The target was an ANTAR domain-containing protein from Nocardioides, possibly a single domain of it. Its binding site was mostly helical, with hydrophobic patches set among charged side chains, many of them arginines.

Target sequence: MAIINEKSAADLETVNTQLQRALDSRVVLEQAKGIVANAGEVNVRDAFVLLRHYARDHGRKLTDVAAEVVSRDLRSTTVLEHARARLS

The starting design was a 68-residue minibinder with three helices: SFIELFIEYRELYNMTSDEGDREAEKLRKKVEKEIRRLEAEGSEELAALIAITKELIAEHTDYLEASQ

Backbone model:
Amino acid sequence: MAIINEKSAADLETVNTQLQRALDSRVVLEQAKGIVANAGEVNVRDAFVLLRHYARDHGRKLTDVAAEVVSRDLRSTTVLEHARARLS
Amino acid sequence: SFIELFIEYRELYNMTSDEGDREAEKLRKKVEKEIRRLEAEGSEELAALIAITKELIAEHTDYLEASQ
């Protein structure tokens, strides 16, 4: 990554940390989509919708819900069941 | 910078709220403009981040259309 002389070293360190955090949490989200897609026998596009609806309805950040699915603190079946209740 | 725009857009996208979605939509135009500028300049050092950002925009836009 190119760094412009116009920024202080502290500012660049903060931005790099934020970027790395964002990229790491993106990987976690992709993992969560795969888990939900497999468990629900849906494509990853639909899995994303299910995760986002769960997060929205529980006032949660998407990446936090995704991390809990990957860690198994939140079961993929719970996310899938939420979708069925939402539709009824 | 583009990196800062990406970080901001992603944070709004992760909020999962109507307000976050509205703010992300406003920022999206600026993000897309910067992508066009960087691609016109032939920037290779941000190519991977640009690709990731395009995927994020498409996924988010697709979700918003499906929810309407």

All structures and changes in binding described here came from computation, and none was measured.

Binder helix 1 lay against target Val15, Leu19, Ala22 and Leu23, and its end and the following loop reached target Arg52, Arg56 and Leu62. Helix 3 ran past target Arg26, Lys33 and Phe48. Each mutant was made from, and compared with, the best design so far, called the working design. All substitutions were in the binder.

D21L and A58K were made together. Binder Asp21, in helix 2, had formed a salt bridge with target Arg52, while Ala58, in helix 3, had no lasting contact. The mutant outperformed the starting design in silico and became the working design. Leu21 only grazed Arg52, and Lys58 found no partner. The binder shifted, bringing its Tyr13 against Arg52 and its Ala48 and Ile52 against target Leu19, while its Glu4 lost a salt bridge to target Lys7. The new seating may have helped, but neither substitution could be credited alone.

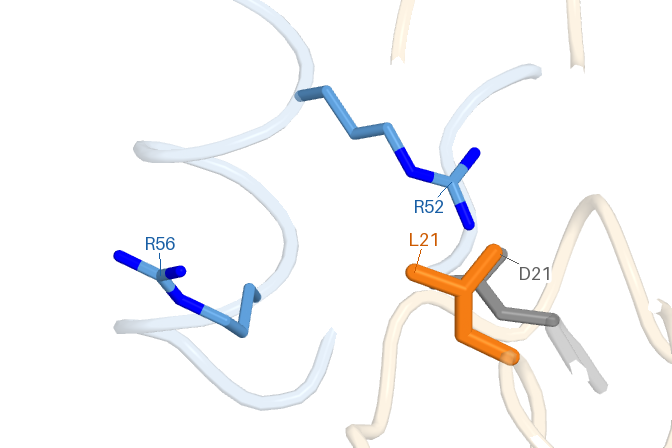
D21L beside target Arg52 and Arg56, with the old side chain in gray, the new one in orange and target residues in blue. Throughout, dashed lines are the polar contacts of just the one model drawn; some don't hold up in repeat predictions, and the text doesn't count them.

Y13L replaced a helix 1 tyrosine that had rested on target Arg52 and hydrogen-bonded to it through the binder backbone. Predicted binding was stronger, and the substitution was kept. Leu13 retained the backbone bond but not the packing, and binder Glu11 lost a salt bridge to target Lys61. The ring appeared dispensable, although these contacts did not explain the gain.

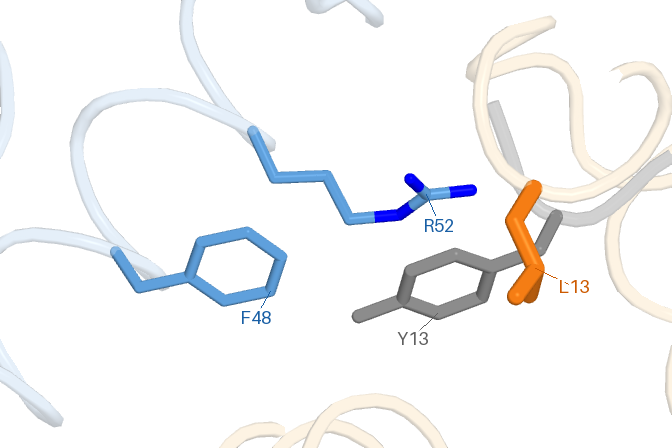
Y13L with target Phe48 and Arg52.

L12N altered the neighboring binder leucine, which had only brushed target Arg52. The result was a large predicted loss, so Leu12 stayed. Asn12 made no persistent target contact. Asparagine favors helices much less than leucine does, so the cost may have fallen on the binder's own fold.

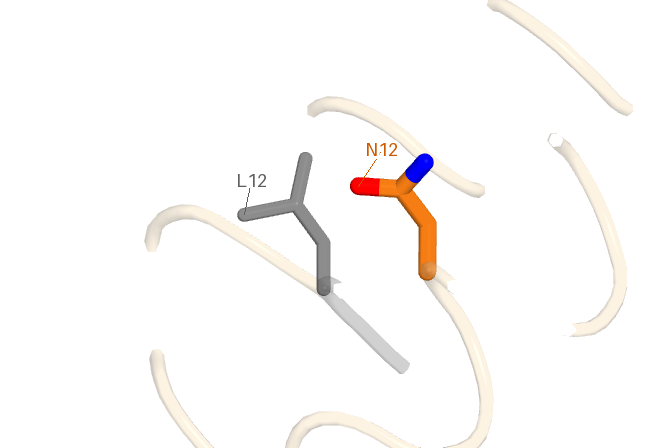
L12N, with no target residue near enough to be drawn.

The next mutant paired F6H with E59K. Binder Phe6 had lain on target Ala22, and Glu59 had formed salt bridges with target Arg26 and Lys33 while touching Phe48 and sitting near Glu30. The pair was predicted to be severely damaging and was dropped. The binder could no longer be placed reliably. A lysine facing basic residues and a more polar ring on a hydrophobic patch were both plausible causes.

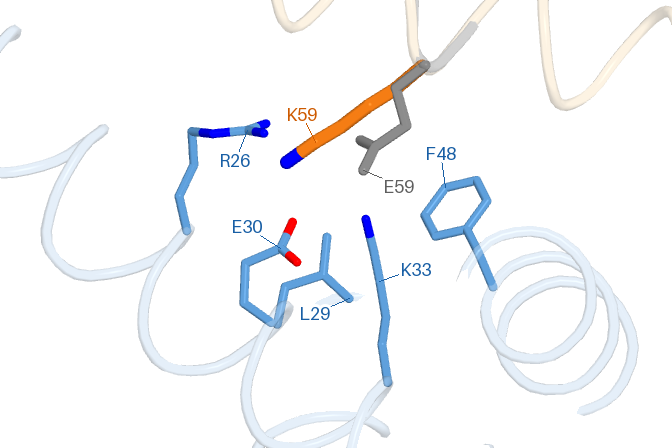
E59K laid onto the earlier design's pose, with target Arg26, Glu30, Lys33 and Phe48.

F6D, T16E and E55G changed three regions at once. Besides the contact of Phe6 with target Ala22, they affected the salt bridge from Glu55 to target Arg26 and the loop residue Thr16. That threonine had nestled among target Arg52, Ala55, Arg56 and Leu62, hydrogen-bonding to the backbone of Arg56 and Arg60. This mutant underperformed badly in silico and was not kept. No dependable complex emerged, perhaps because charges entered packed positions or because glycine loosened helix 3.

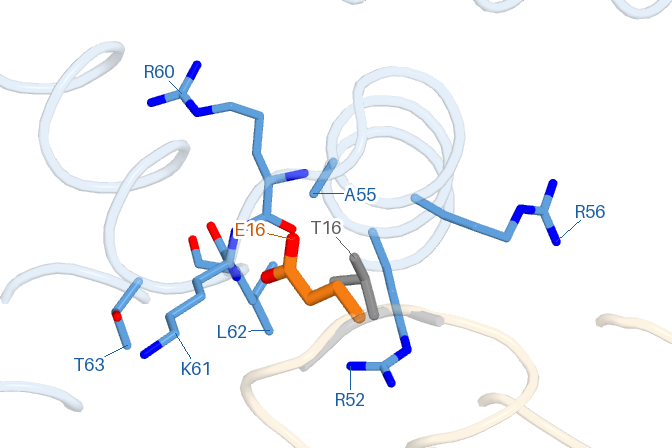
T16E overlaid on the earlier pose, among target Arg52, Ala55, Arg56, Arg60 and Leu62.

R10T came with Y63K. Binder Arg10 had touched target Ala22 and hydrogen-bonded to Ser25 and the Arg21 backbone. Binder Tyr63, in helix 3, had covered target Phe48, Val49, Arg52 and His53. Predicted binding was far weaker, and the working design stood. In a shifted pose, Thr10 kept only the Ala22 contact, while Lys63 touched only Arg52, placing like charges together. Losing the broad aromatic contact probably mattered, though it was not tested alone.

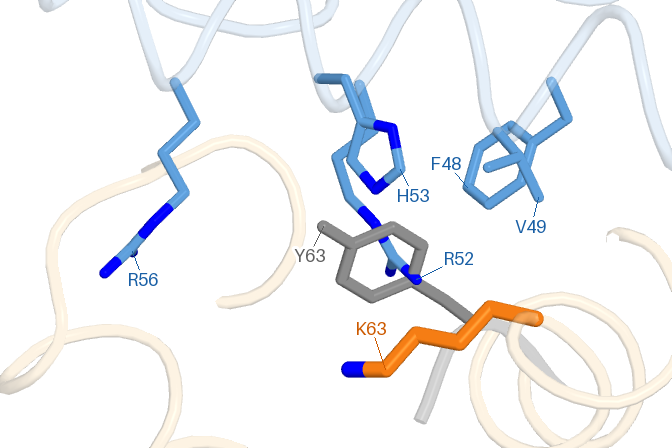
Y63K with target Phe48, Val49, Arg52 and His53.

I52A trimmed a helix 3 isoleucine that had sat against target Leu19, Ala22 and Leu23. This single substitution brought a large predicted loss and was discarded. The mutant had no well-defined placement, suggesting that alanine was too small to fill the hydrophobic space between the helices.

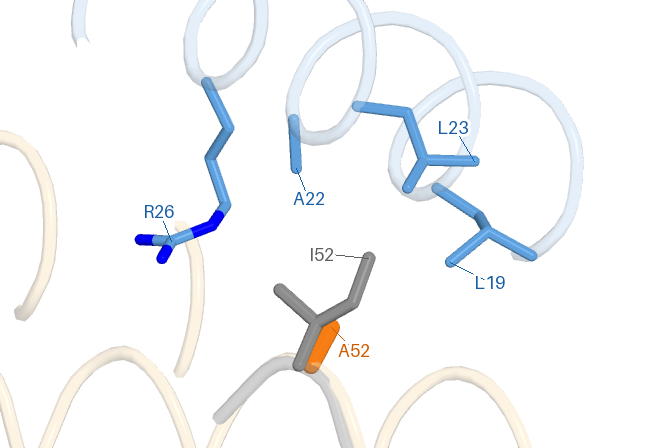
I52A superimposed on the earlier pose, with target Leu19, Ala22, Leu23 and Arg26.

T16Q and E55Y replaced the threonine tucked beside target Ala55 and Leu62 and the glutamate paired with target Arg26. Together they were predicted to be highly damaging, and neither was retained. The binding geometry became uncertain. Glutamine may have been too long for the threonine's niche, and tyrosine could not supply a negative charge.

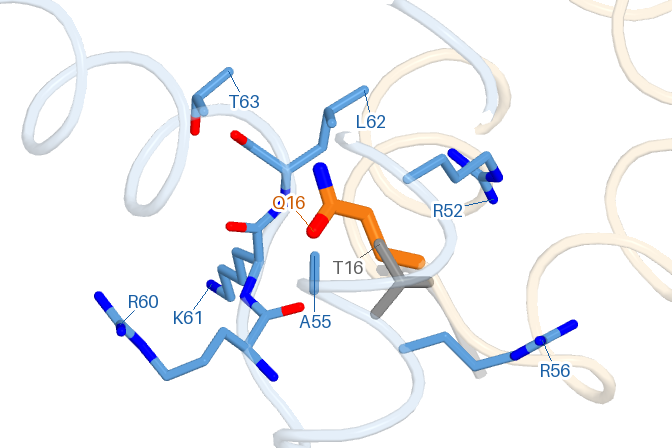
T16Q on the earlier pose, with target Arg52, Ala55, Arg56, Arg60 and Leu62.

L13K was combined with E45P. The backbone of binder Leu13 had bonded to target Arg52, whereas Glu45, in a loop, had no regular partner on the target. The mutant fell far short in silico and was set aside. With no trustworthy pose, the cause remained open: Arg52 may have repelled the lysine, or proline may have distorted the loop.

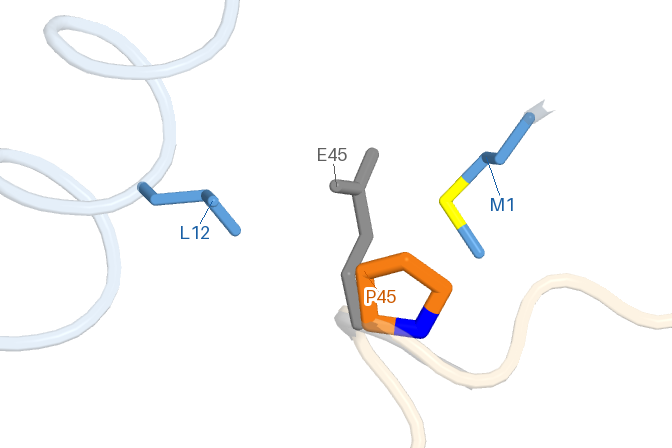
E45P laid onto the earlier pose, with target Met1 and Leu12.

D18P changed an aspartate early in helix 2 that had only lightly touched target Arg56. Predicted binding was much weaker, so Asp18 remained. No reliable arrangement of the complex was found. So slight a contact hardly explained the loss, and proline may instead have strained the backbone next to the Thr16 loop.

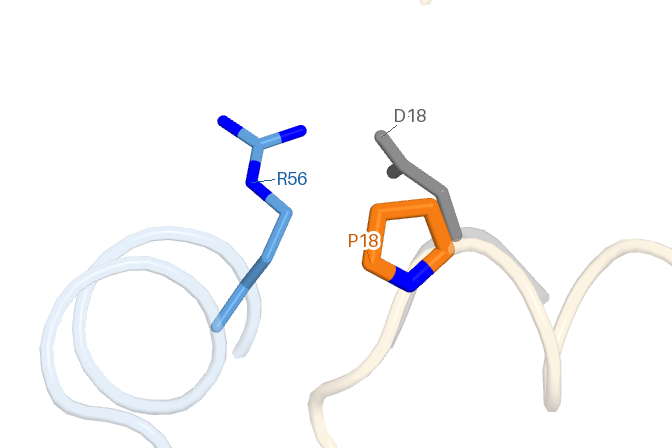
D18P overlaid on the earlier pose, beside target Arg56.

I3H, E55W and K58Y were introduced together. Binder Ile3 had touched target Val15, Glu55 had paired with target Arg26, and Lys58 had made no lasting contact. A large predicted loss ruled the mutant out. His3 still met Val15, Trp55 lay against Arg26, and Tyr58 remained unengaged. Packing on the arginine may have been a poor replacement for a salt bridge, although the other substitutions could have contributed.

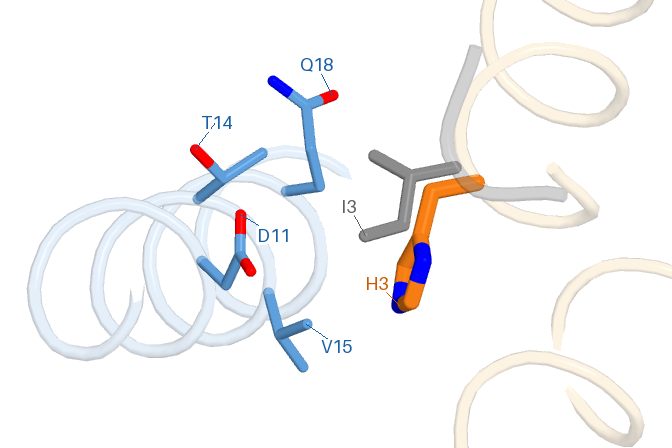
I3H with target Asp11, Thr14, Val15 and Gln18.

N14E altered the end of helix 1, where the asparagine had hydrogen-bonded to target Leu62 and Thr63. The mutant underperformed in silico and was not carried forward. Glu14 preserved the Thr63 contacts and the backbone-to-backbone bond with Leu62, but lost the side-chain bond to the Leu62 backbone. The shorter amide, which can both donate and accept hydrogen bonds, probably fitted better.

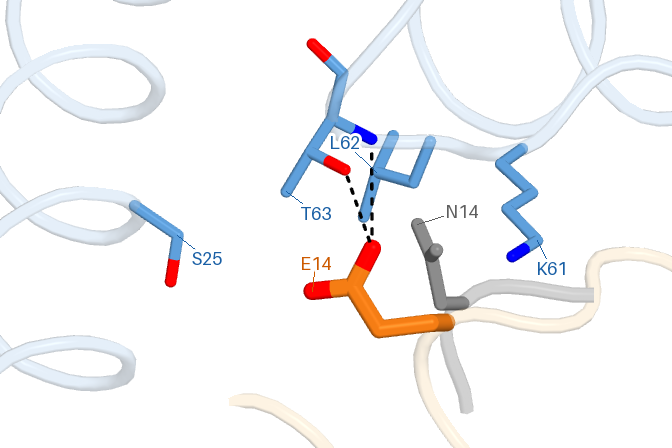
N14E with target Lys61, Leu62 and Thr63.

Another mutant carried L12I, L46F and D62Q. Binder Leu12 had skimmed target Arg52, Leu46 had touched target Val15 from a loop, and Asp62 had rested against target Arg45. The combination was predicted to be very damaging and was abandoned. Its pose was unresolved, leaving crowding by phenylalanine, a less stable helix 1 and the loss of an acid near Arg45 as possible explanations.

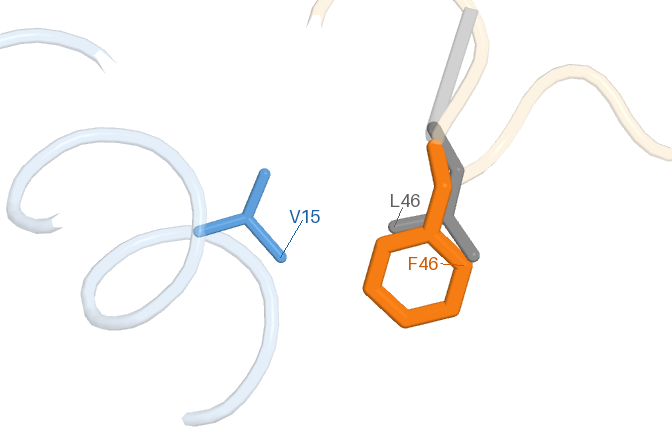
L46F superimposed on the earlier pose, beside target Val15.

R10S, L21D and T61K followed. Binder Arg10 had contacted target Arg21, Ala22 and Ser25, Leu21 had grazed target Arg52, and Thr61, in helix 3, had no stable contact. The set was predicted to be advantageous, and this mutant became the working design. The restored Asp21 formed salt bridges with target Arg52 and Arg56, Ser10 scarcely reached Ala22, and Lys61 had no partner. The pose shifted, bringing binder Ile3 and Phe6 onto target Leu19. The salt bridges may have helped here, but an earlier gain had accompanied removal of Asp21, so its own contribution was unclear.

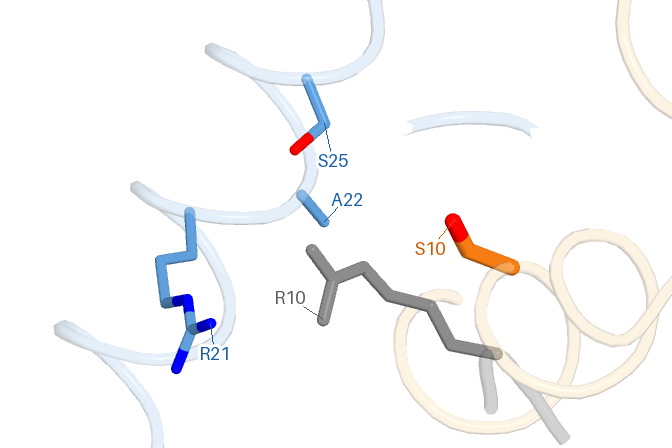
R10S with target Arg21, Ala22 and Ser25.

E55I and E59A replaced two helix 3 glutamates. Both had formed salt bridges with target Arg26 while lying near Glu30, and Glu59 had also paired with target Lys33. Predicted binding was far weaker, and both glutamates stayed. Ile55 hardly touched Glu30, and Ala59 kept only its packing on target Phe48. Attraction to the basic residues had apparently outweighed any repulsion from Glu30.

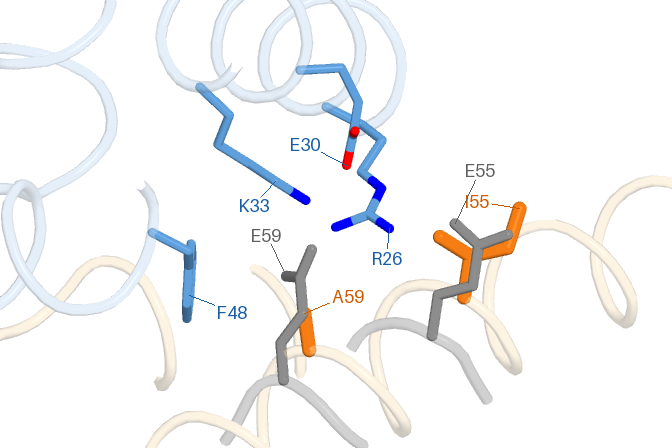
E59A and E55I with target Arg26, Glu30, Lys33 and Phe48.

T16Y was paired with A66L. Binder Thr16 had occupied its niche and bonded to the target Arg60 backbone, while Ala66, in helix 3, had touched target Val49. The outcome was a predicted loss, and the working design was unchanged. Leu66 added a contact with target Arg45, but Tyr16 made only a backbone hydrogen bond to Arg56, and binder Glu55 lost its salt bridge. The ring was probably too large for the niche.

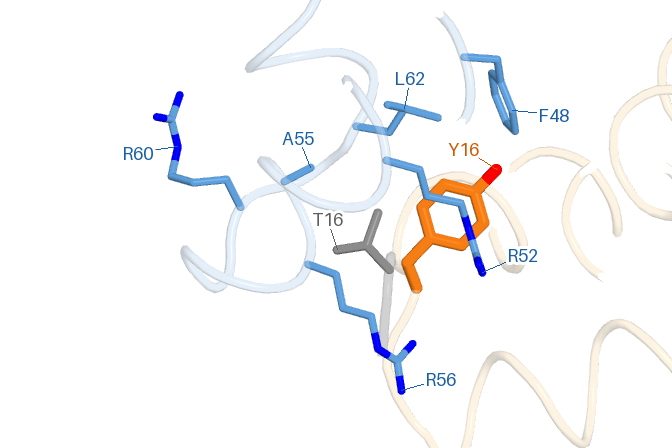
T16Y with target Arg52, Ala55, Arg56, Arg60 and Leu62.

The best design overall carried R10S, Y13L, A58K and T61K, with its original Asp21 restored. It far outperformed the starting design in silico, and its interface was predicted with confidence.

Final sequence: SFIELFIEYSELLNMTSDEGDREAEKLRKKVEKEIRRLEAEGSEELAALIAITKELIKEHKDYLEASQ

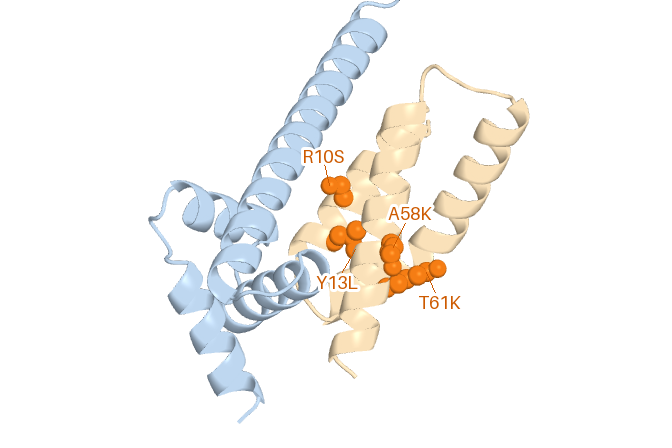
The whole final complex, with the target in pale blue, the binder in pale orange and side chains that differ from the start as orange spheres.

Overall, the predictions favored hydrophobic binder residues Ile3, Phe6 and Ile7 along target Val15 to Leu23, a bulky Ile52, and an aromatic Tyr63 across target Phe48, Val49, Arg52 and His53. Acids met the target's basic residues, with Glu55 and Glu59 at the Arg26 and Lys33 patch, and Asp18 and Asp21 at the Arg52 and Arg56 patch. Compact polar side chains, Asn14 and Thr16, suited the target backbone from Arg60 to Thr63. Binder position 13 did better with leucine than tyrosine, and position 10 tolerated serine in combination. Single substitutions argued against shrinking Ile52 or placing asparagine at 12, glutamate at 14 or proline at 18. Combined mutants argued, less directly, against enlarging Thr16, making Phe6 polar, putting lysine at 63 or removing the acids at 55 and 59.